The target is a PadR family transcriptional regulator from a Clostridiaceae bacterium: MNQTNPKSGTAEGMRDNFKKATVEMLILHLLSEKTMYVYQMIQDIEILSKGHYKVATLYPAIYRLQKFGYIEEHDKKVSEDNRLRRYYRITDAGHVYLKALKDDYNHLSKGVQSILKSHPQ

The starting nanobody, numbered sequentially along its chain, is: EVQLVESGGGLVQAGGSLRLFCAASGFTVSDYWTAWLRQAPGKRREWVALITTTGRTFYADSVKDRFTISRDNAKNTVSLQMNSLKPEDTAIYFCARIEFGGPPLWGQGTQVTVSS

Predicted starting complex, target first:
Amino acid sequence: MNQTNPKSGTAEGMRDNFKKATVEMLILHLLSEKTMYVYQMIQDIEILSKGHYKVATLYPAIYRLQKFGYIEEHDKKVSEDNRLRRYYRITDAGHVYLKALKDDYNHLSKGVQSILKSHPQ
Amino acid sequence: EVQLVESGGGLVQAGGSLRLFCAASGFTVSDYWTAWLRQAPGKRREWVALITTTGRTFYADSVKDRFTISRDNAKNTVSLQMNSLKPEDTAIYFCARIEFGGPPLWGQGTQVTVSS
Repeated sequence: MNQTNPKSGTAEGMRDNFKKATVEMLILHLLSEKTMYVYQMIQDIEILSKGHYKVATLYPAIYRLQKFGYIEEHDKKVSEDNRLRRYYRITDAGHVYLKALKDDYNHLSKGVQSILKSHPQ
Repeated sequence: EVQLVESGGGLVQAGGSLRLFCAASGFTVSDYWTAWLRQAPGKRREWVALITTTGRTFYADSVKDRFTISRDNAKNTVSLQMNSLKPEDTAIYFCARIEFGGPPLWGQGTQVTVSS
């Protein structure tokens, strides 16, 4: 399964663009709490978002974060489901990047909500 | 050329103070988040302090209330005031520019040594 690049302007395309803009922040947040393997992150994103945020794969985002030095491979070990898994961990540069991503998201989100709550006359 | 250059490192006795400077060239420092990180011998690089484009600051628990990050836009520099220094603060200190969608830009580092 892979994420598609749906055409701009569709409802599916809009949800995909939002996920592409936010998924790195979610990965870094999960890894700031503990080391995790990719499938574990996919499951936790769905569960913690109460089904509202689902992803088929994280590997493109994992590759970028790893290439830029924000996460790294930590270990290969048997997980709780008795499978050999590659675990990742956040780097200290990743912690700094996560703070920047969260701050930017929070400020933009506040601005959007302010507009949506307004009653222009 | 776009670069960051750290200065102000040196040898200081425990309990003393030191001020580090990070000079930016080729870009405006206030347009980016800037971080201080440090690396002690044999250890991984760890983050220390962060200043945002709007001037808000964040600190690692290990240095909170002892270190202060600040920015001087006129000099295009970010500084790190380090008070109540401990031997465990001994490290090479790096500043980094944070760029959304890209890797950090690193300086070459400045050595801080705290003697007991």

Every structure and outcome here is computed, and none rests on a binding measurement.

## Mutant 1: P103N

P103N replaces a CDR3 proline that rests against the target's F68. The mutant ranks lower, so the starting design remains the incumbent. No reliable pose emerges, but asparagine probably offers an aromatic ring less than proline's rigid, nonpolar surface does.

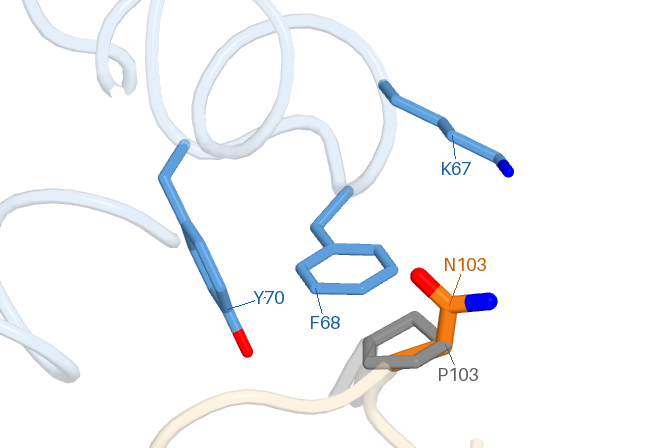
P103N overlaid on the earlier pose, with the old side chain gray, the new one orange and target K67, F68 and Y70 blue. In every panel, a dashed line is a polar contact in that particular model; the text counts only contacts that most of the models share.

## Mutant 2: F100L

In CDR3, F100L swaps out a ring that packs against target A100 and L101. The ranking is essentially unchanged, and the incumbent stays. Leucine leans on target Y97 instead, while the binder's W47 loses a backbone hydrogen bond to target D92. One hydrophobic contact seems to stand in for another.

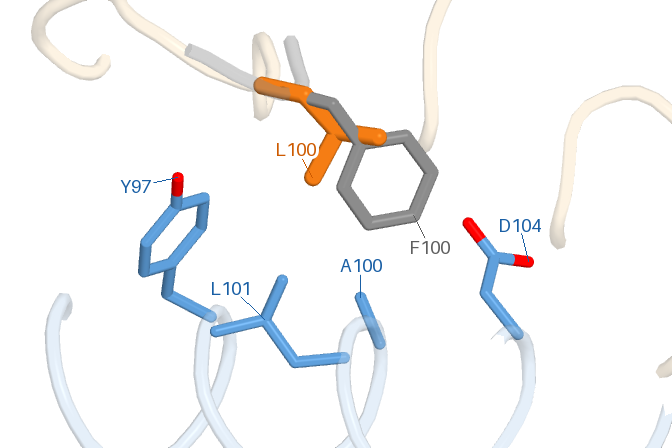
F100L with target Y97, A100, L101 and D104.

## Mutant 3: I98L

I98L reshapes a CDR3 side chain lying on target V96 and Y97. It is predicted to boost binding and becomes the incumbent. Leucine keeps only V96, but the binder's W33 picks up target Y97 and L101, and its L37 reaches target A93. The benefit may come from this resettling of the neighbours.

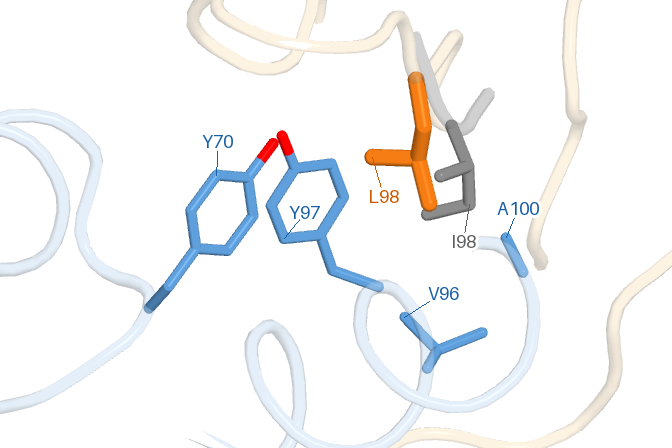
I98L with target Y70, V96, Y97 and A100.

## Mutant 4: L50M

CDR2's L50 covers target V96, K99 and A100, and L50M unbranches it. This mutant ranks lower and is dropped. Methionine lets go of K99, and the binder's A35 and L37 lose target V96 and A93, respectively. In this background the flexible chain apparently packs less well.

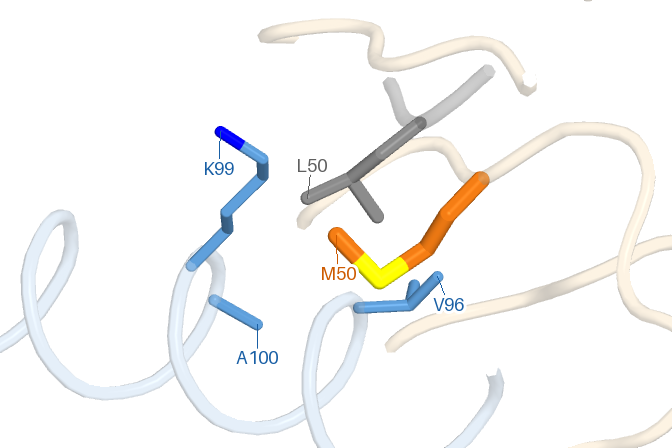
L50M with target V96, K99 and A100.

## Mutant 5: G101E

G101E puts an acid on a CDR3 glycine whose backbone hydrogen-bonds to target Y97. Predicted binding diminishes sharply, and the glycine stays. The complex cannot be modelled with confidence; the loop may lack room for a side chain, or need a conformation that favors glycine.

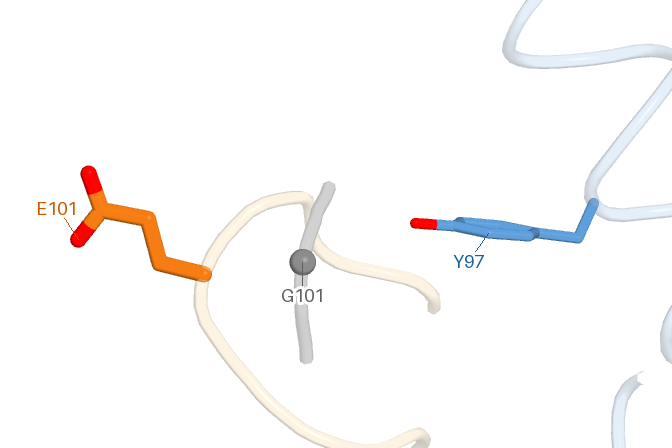
G101E overlaid on the earlier pose, beside target Y97.

## Mutant 6: F58E + P104I

F58E + P104I changes a CDR2 ring lying on target K99 and D103, and a CDR3 proline touching target Y70. The pair ranks far lower and is discarded. There is no trustworthy pose to inspect. Glutamate could be repelled by D103, or isoleucine could distort the loop, and the two effects cannot be separated.

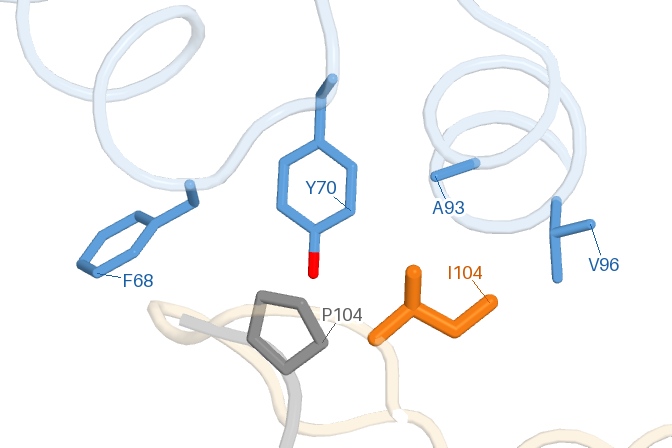
P104I with target F68, Y70, A93 and V96.

## Mutant 7: L50M + P104M

L50M + P104M combines the swap over target V96, K99 and A100 with another replacement of the proline on target Y70. The result ranks higher and takes over as incumbent.

M50 contacts V96 and K99. M104 spreads across target Y70, A93 and V96 and makes a backbone hydrogen bond to Y70. Elsewhere the packing shifts, and the binder's R45 gains a backbone hydrogen bond to target D92. Since L50M alone ranks lower, the gain points to P104M, at least alongside M50. Its long side chain plausibly covers hydrophobic surface beyond proline's reach.

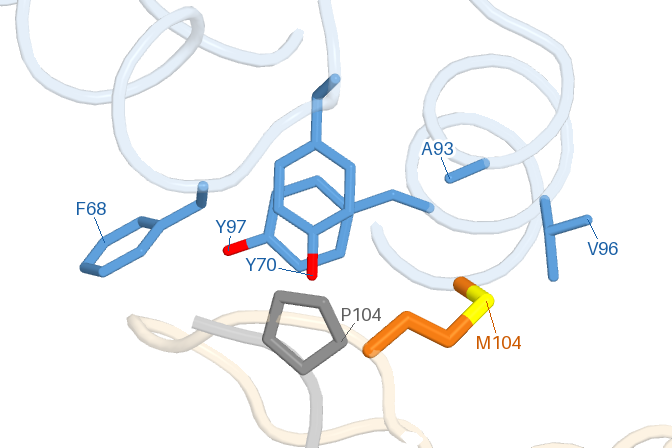
P104M with target F68, Y70, A93, V96 and Y97.

## Mutant 8: W33R + R56N

W33R + R56N alters CDR1 and CDR2 together. The tryptophan lies across target A100, D103 and D104, while the arginine forms a salt bridge with D103 and both hydrogen-bonds to and packs against target H107. The swaps are predicted to diminish binding greatly, and neither is kept. The placement becomes uncertain, perhaps because a broad ring and a charge pair disappear at once.

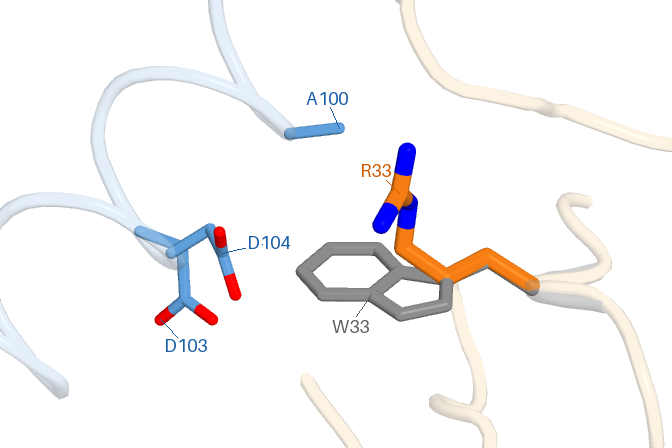
W33R overlaid on the earlier pose, near target A100, D103 and D104.

## Mutant 9: E99G + F100L + G101E

E99G + F100L + G101E rewrites the middle of CDR3. The binder's E99 only grazes target Y70 and Y97, F100 now covers target Y97, A100, L101 and D104, and G101 holds its backbone bond to Y97. The mutant ranks far below the incumbent and yields no dependable pose. G101E, already damaging alone, could be enough to explain this.

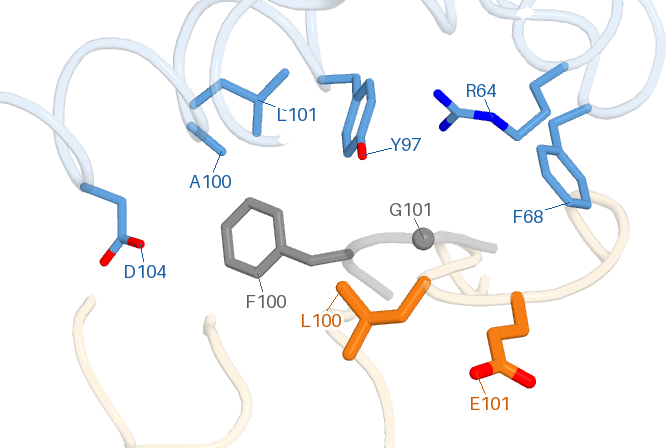
F100L + G101E with target R64, F68, Y97, A100, L101 and D104.

## Mutant 10: G102K

The next CDR3 glycine makes a backbone hydrogen bond to target Y70, and G102K gives it a long, charged side chain. A steep fall in predicted binding leaves the incumbent in place. No convincing complex forms in the model. With the backbone so close to the target, lysine probably has nowhere to go.

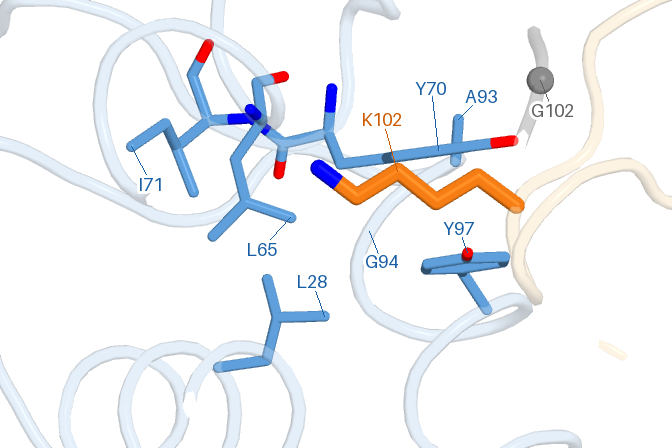
G102K overlaid on the earlier pose, among target L28, L65, Y70, I71, A93, G94 and Y97.

## Mutant 11: G101L

G101L places a hydrophobic residue at the glycine bonded to target Y97. It ranks far lower and is set aside. Leucine reaches target R64, but the backbone bond is gone, and the binder's W33 and F100 both lose target D104. Because an acid and a hydrocarbon fare similarly, the likely trouble is having a side chain here at all.

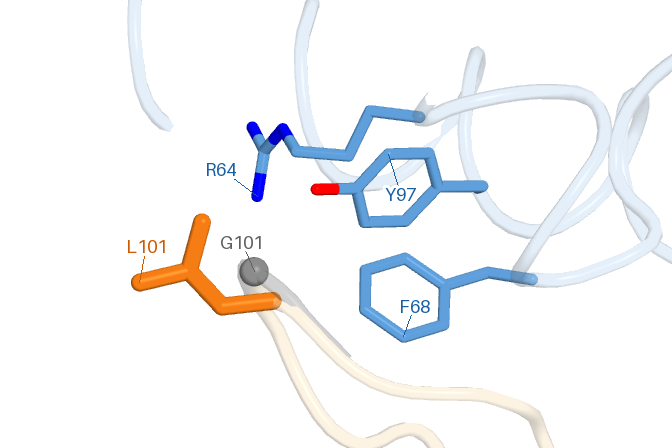
G101L with target R64, F68 and Y97.

## Mutant 12: W33L

W33L shrinks the CDR1 residue spanning target A100, D103 and D104. The swap is predicted to diminish binding, so tryptophan stays. Leucine touches only A100, and the binder's F100 and M104 lose their packing on target D104 and Y70, respectively. The broad ring appears both to cover this helix and to steady CDR3.

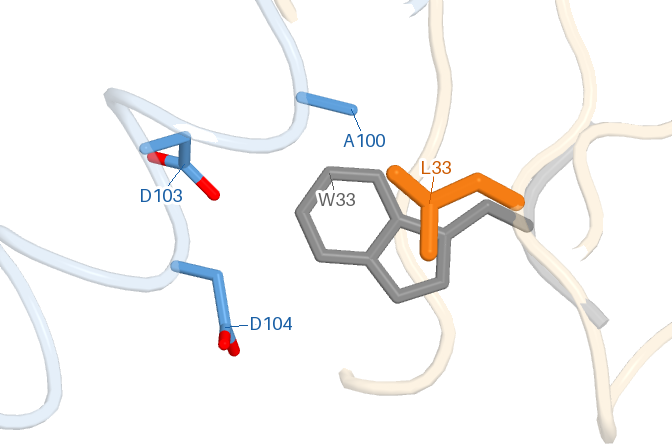
W33L with target A100, D103 and D104.

## Mutant 13: G101I + M104H

G101I + M104H replaces the glycine bonded to target Y97 and the methionine covering target Y70, A93 and V96. The incumbent holds, as this pair ranks far lower. The pose is too uncertain to read. Isoleucine probably shares the problem of other side chains at position 101, which leaves histidine's own effect unknown.

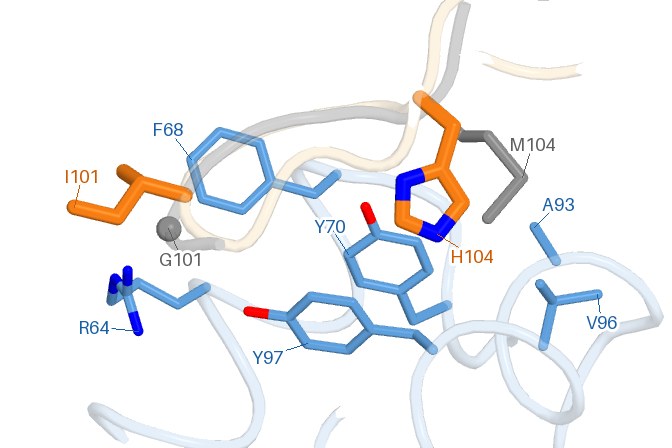
G101I + M104H overlaid on the earlier pose, with target R64, F68, Y70, A93, V96 and Y97.

## Mutant 14: R56L + F58L + L98I

R56L + F58L + L98I changes the arginine engaging target D103 and H107, the ring on target K99 and D103, and the leucine on target V96. Together they are predicted to boost binding, giving a new incumbent.

L56 merely brushes H107, L58 keeps D103, I98 settles on target A100, and the binder's M104 gains target Y97. The contacts do not readily explain a gain that comes despite a lost salt bridge, and no single swap can take the credit.

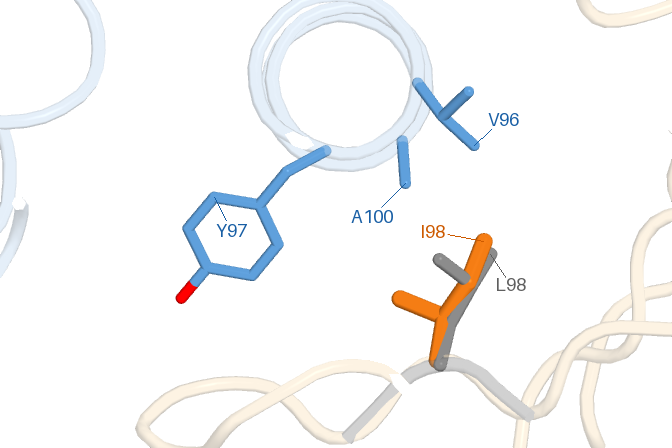
L98I with target V96, Y97 and A100.

## Mutant 15: L56R

L56R returns arginine to the CDR2 position where leucine scarcely reaches target H107. This ranks higher and is carried forward. The salt bridge to target D103 reappears, along with the hydrogen bond and packing on H107. Arginine's length and charge seem well matched to this polar spot, so the previous gain probably came from F58L, L98I or both.

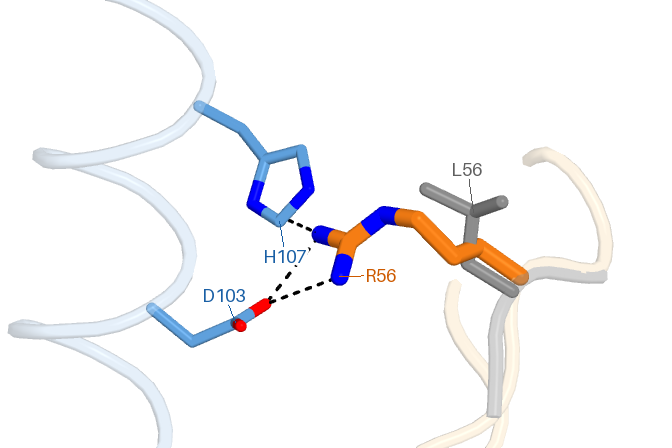
L56R with target D103 and H107.

## Mutant 16: L58I + F100L + G101R

L58I + F100L + G101R involves the leucine on target D103, the ring over target Y97, A100, L101 and D104, and the glycine bonded to Y97. Predicted binding drops heavily, and none of the swaps is retained. I58 still touches D103, but L100 holds only Y97, through packing and a backbone hydrogen bond. R101 loses the glycine's bond and just skims target R64 and F68. Given the earlier results at position 101, G101R is the main suspect, though it is not isolated.

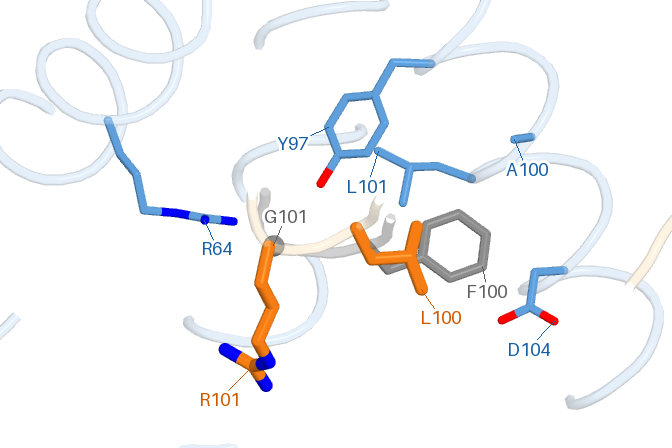
F100L + G101R with target R64, Y97, A100, L101 and D104.

## Mutant 17: F100R

F100R introduces a charge where the ring covers target Y97, A100, L101 and D104. The mutant ranks below the incumbent, which stays. Arginine forms a salt bridge with D104 and a hydrogen bond to the backbone of target A21, but gives up the ring's packing. The binder's W33, M50 and I98 also shed contacts. The new polar bonds apparently do not repay the lost hydrophobic cover.

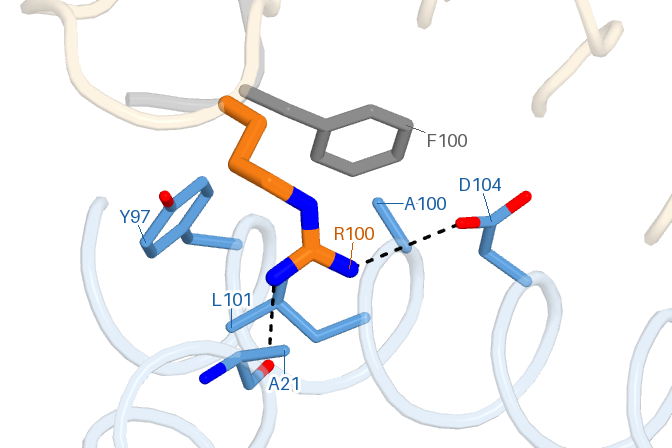
F100R with target A21, Y97, A100, L101 and D104.

## Mutant 18: F100V

F100V puts a small, branched residue over the same target patch of Y97, A100, L101 and D104. It is predicted to diminish binding and is not kept. Valine reaches only L101, and the binder's M104 loses target Y97. Leucine, tolerated in the starting background, does reach Y97, so valine may simply be too short.

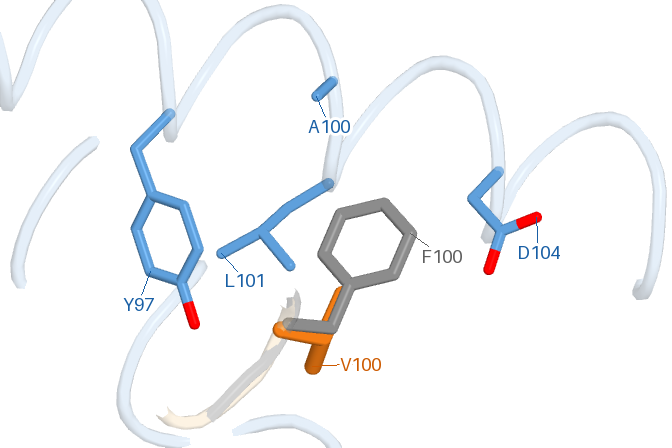
F100V with target Y97, A100, L101 and D104.

## What the target wants

The best design overall is mutant 15, which carries L50M + F58L + P104M relative to the start. It ranks far higher than the starting nanobody and has a confidently predicted interface: EVQLVESGGGLVQAGGSLRLFCAASGFTVSDYWTAWLRQAPGKRREWVAMITTTGRTLYADSVKDRFTISRDNAKNTVSLQMNSLKPEDTAIYFCARIEFGGPMLWGQGTQVTVSS

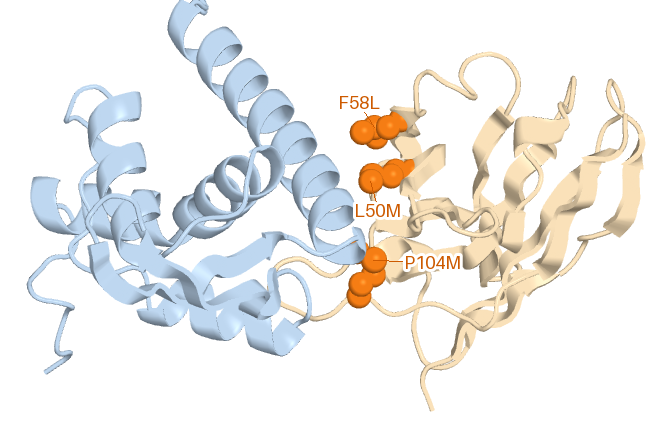
The final complex, with the target pale blue, the binder pale orange and side chains that differ from the start as orange spheres.

The predictions favor hydrophobic cover over the target's A93, V96, Y97, A100 and L101 and neighbouring Y70. On the binder, that means a broad tryptophan at 33, a sizeable nonpolar residue such as phenylalanine at 100, isoleucine or leucine at 98, and a far-reaching methionine at 104. Framework L37, W47 and W106 add to this cover. Leucine serves at 58, though it is never tested alone, and methionine at 50 appears in a higher-ranking design only alongside M104.

The models also favor glycines at binder positions 101 and 102, whose backbones bond to target Y97 and Y70, followed by proline at 103 against target F68. Charge pays off at position 56, where arginine meets target D103 and H107. The changes to avoid, by these predictions, are adding a side chain to either glycine, putting asparagine at 103, shrinking W33, and trading the packing at position 100 for a charged or very short residue.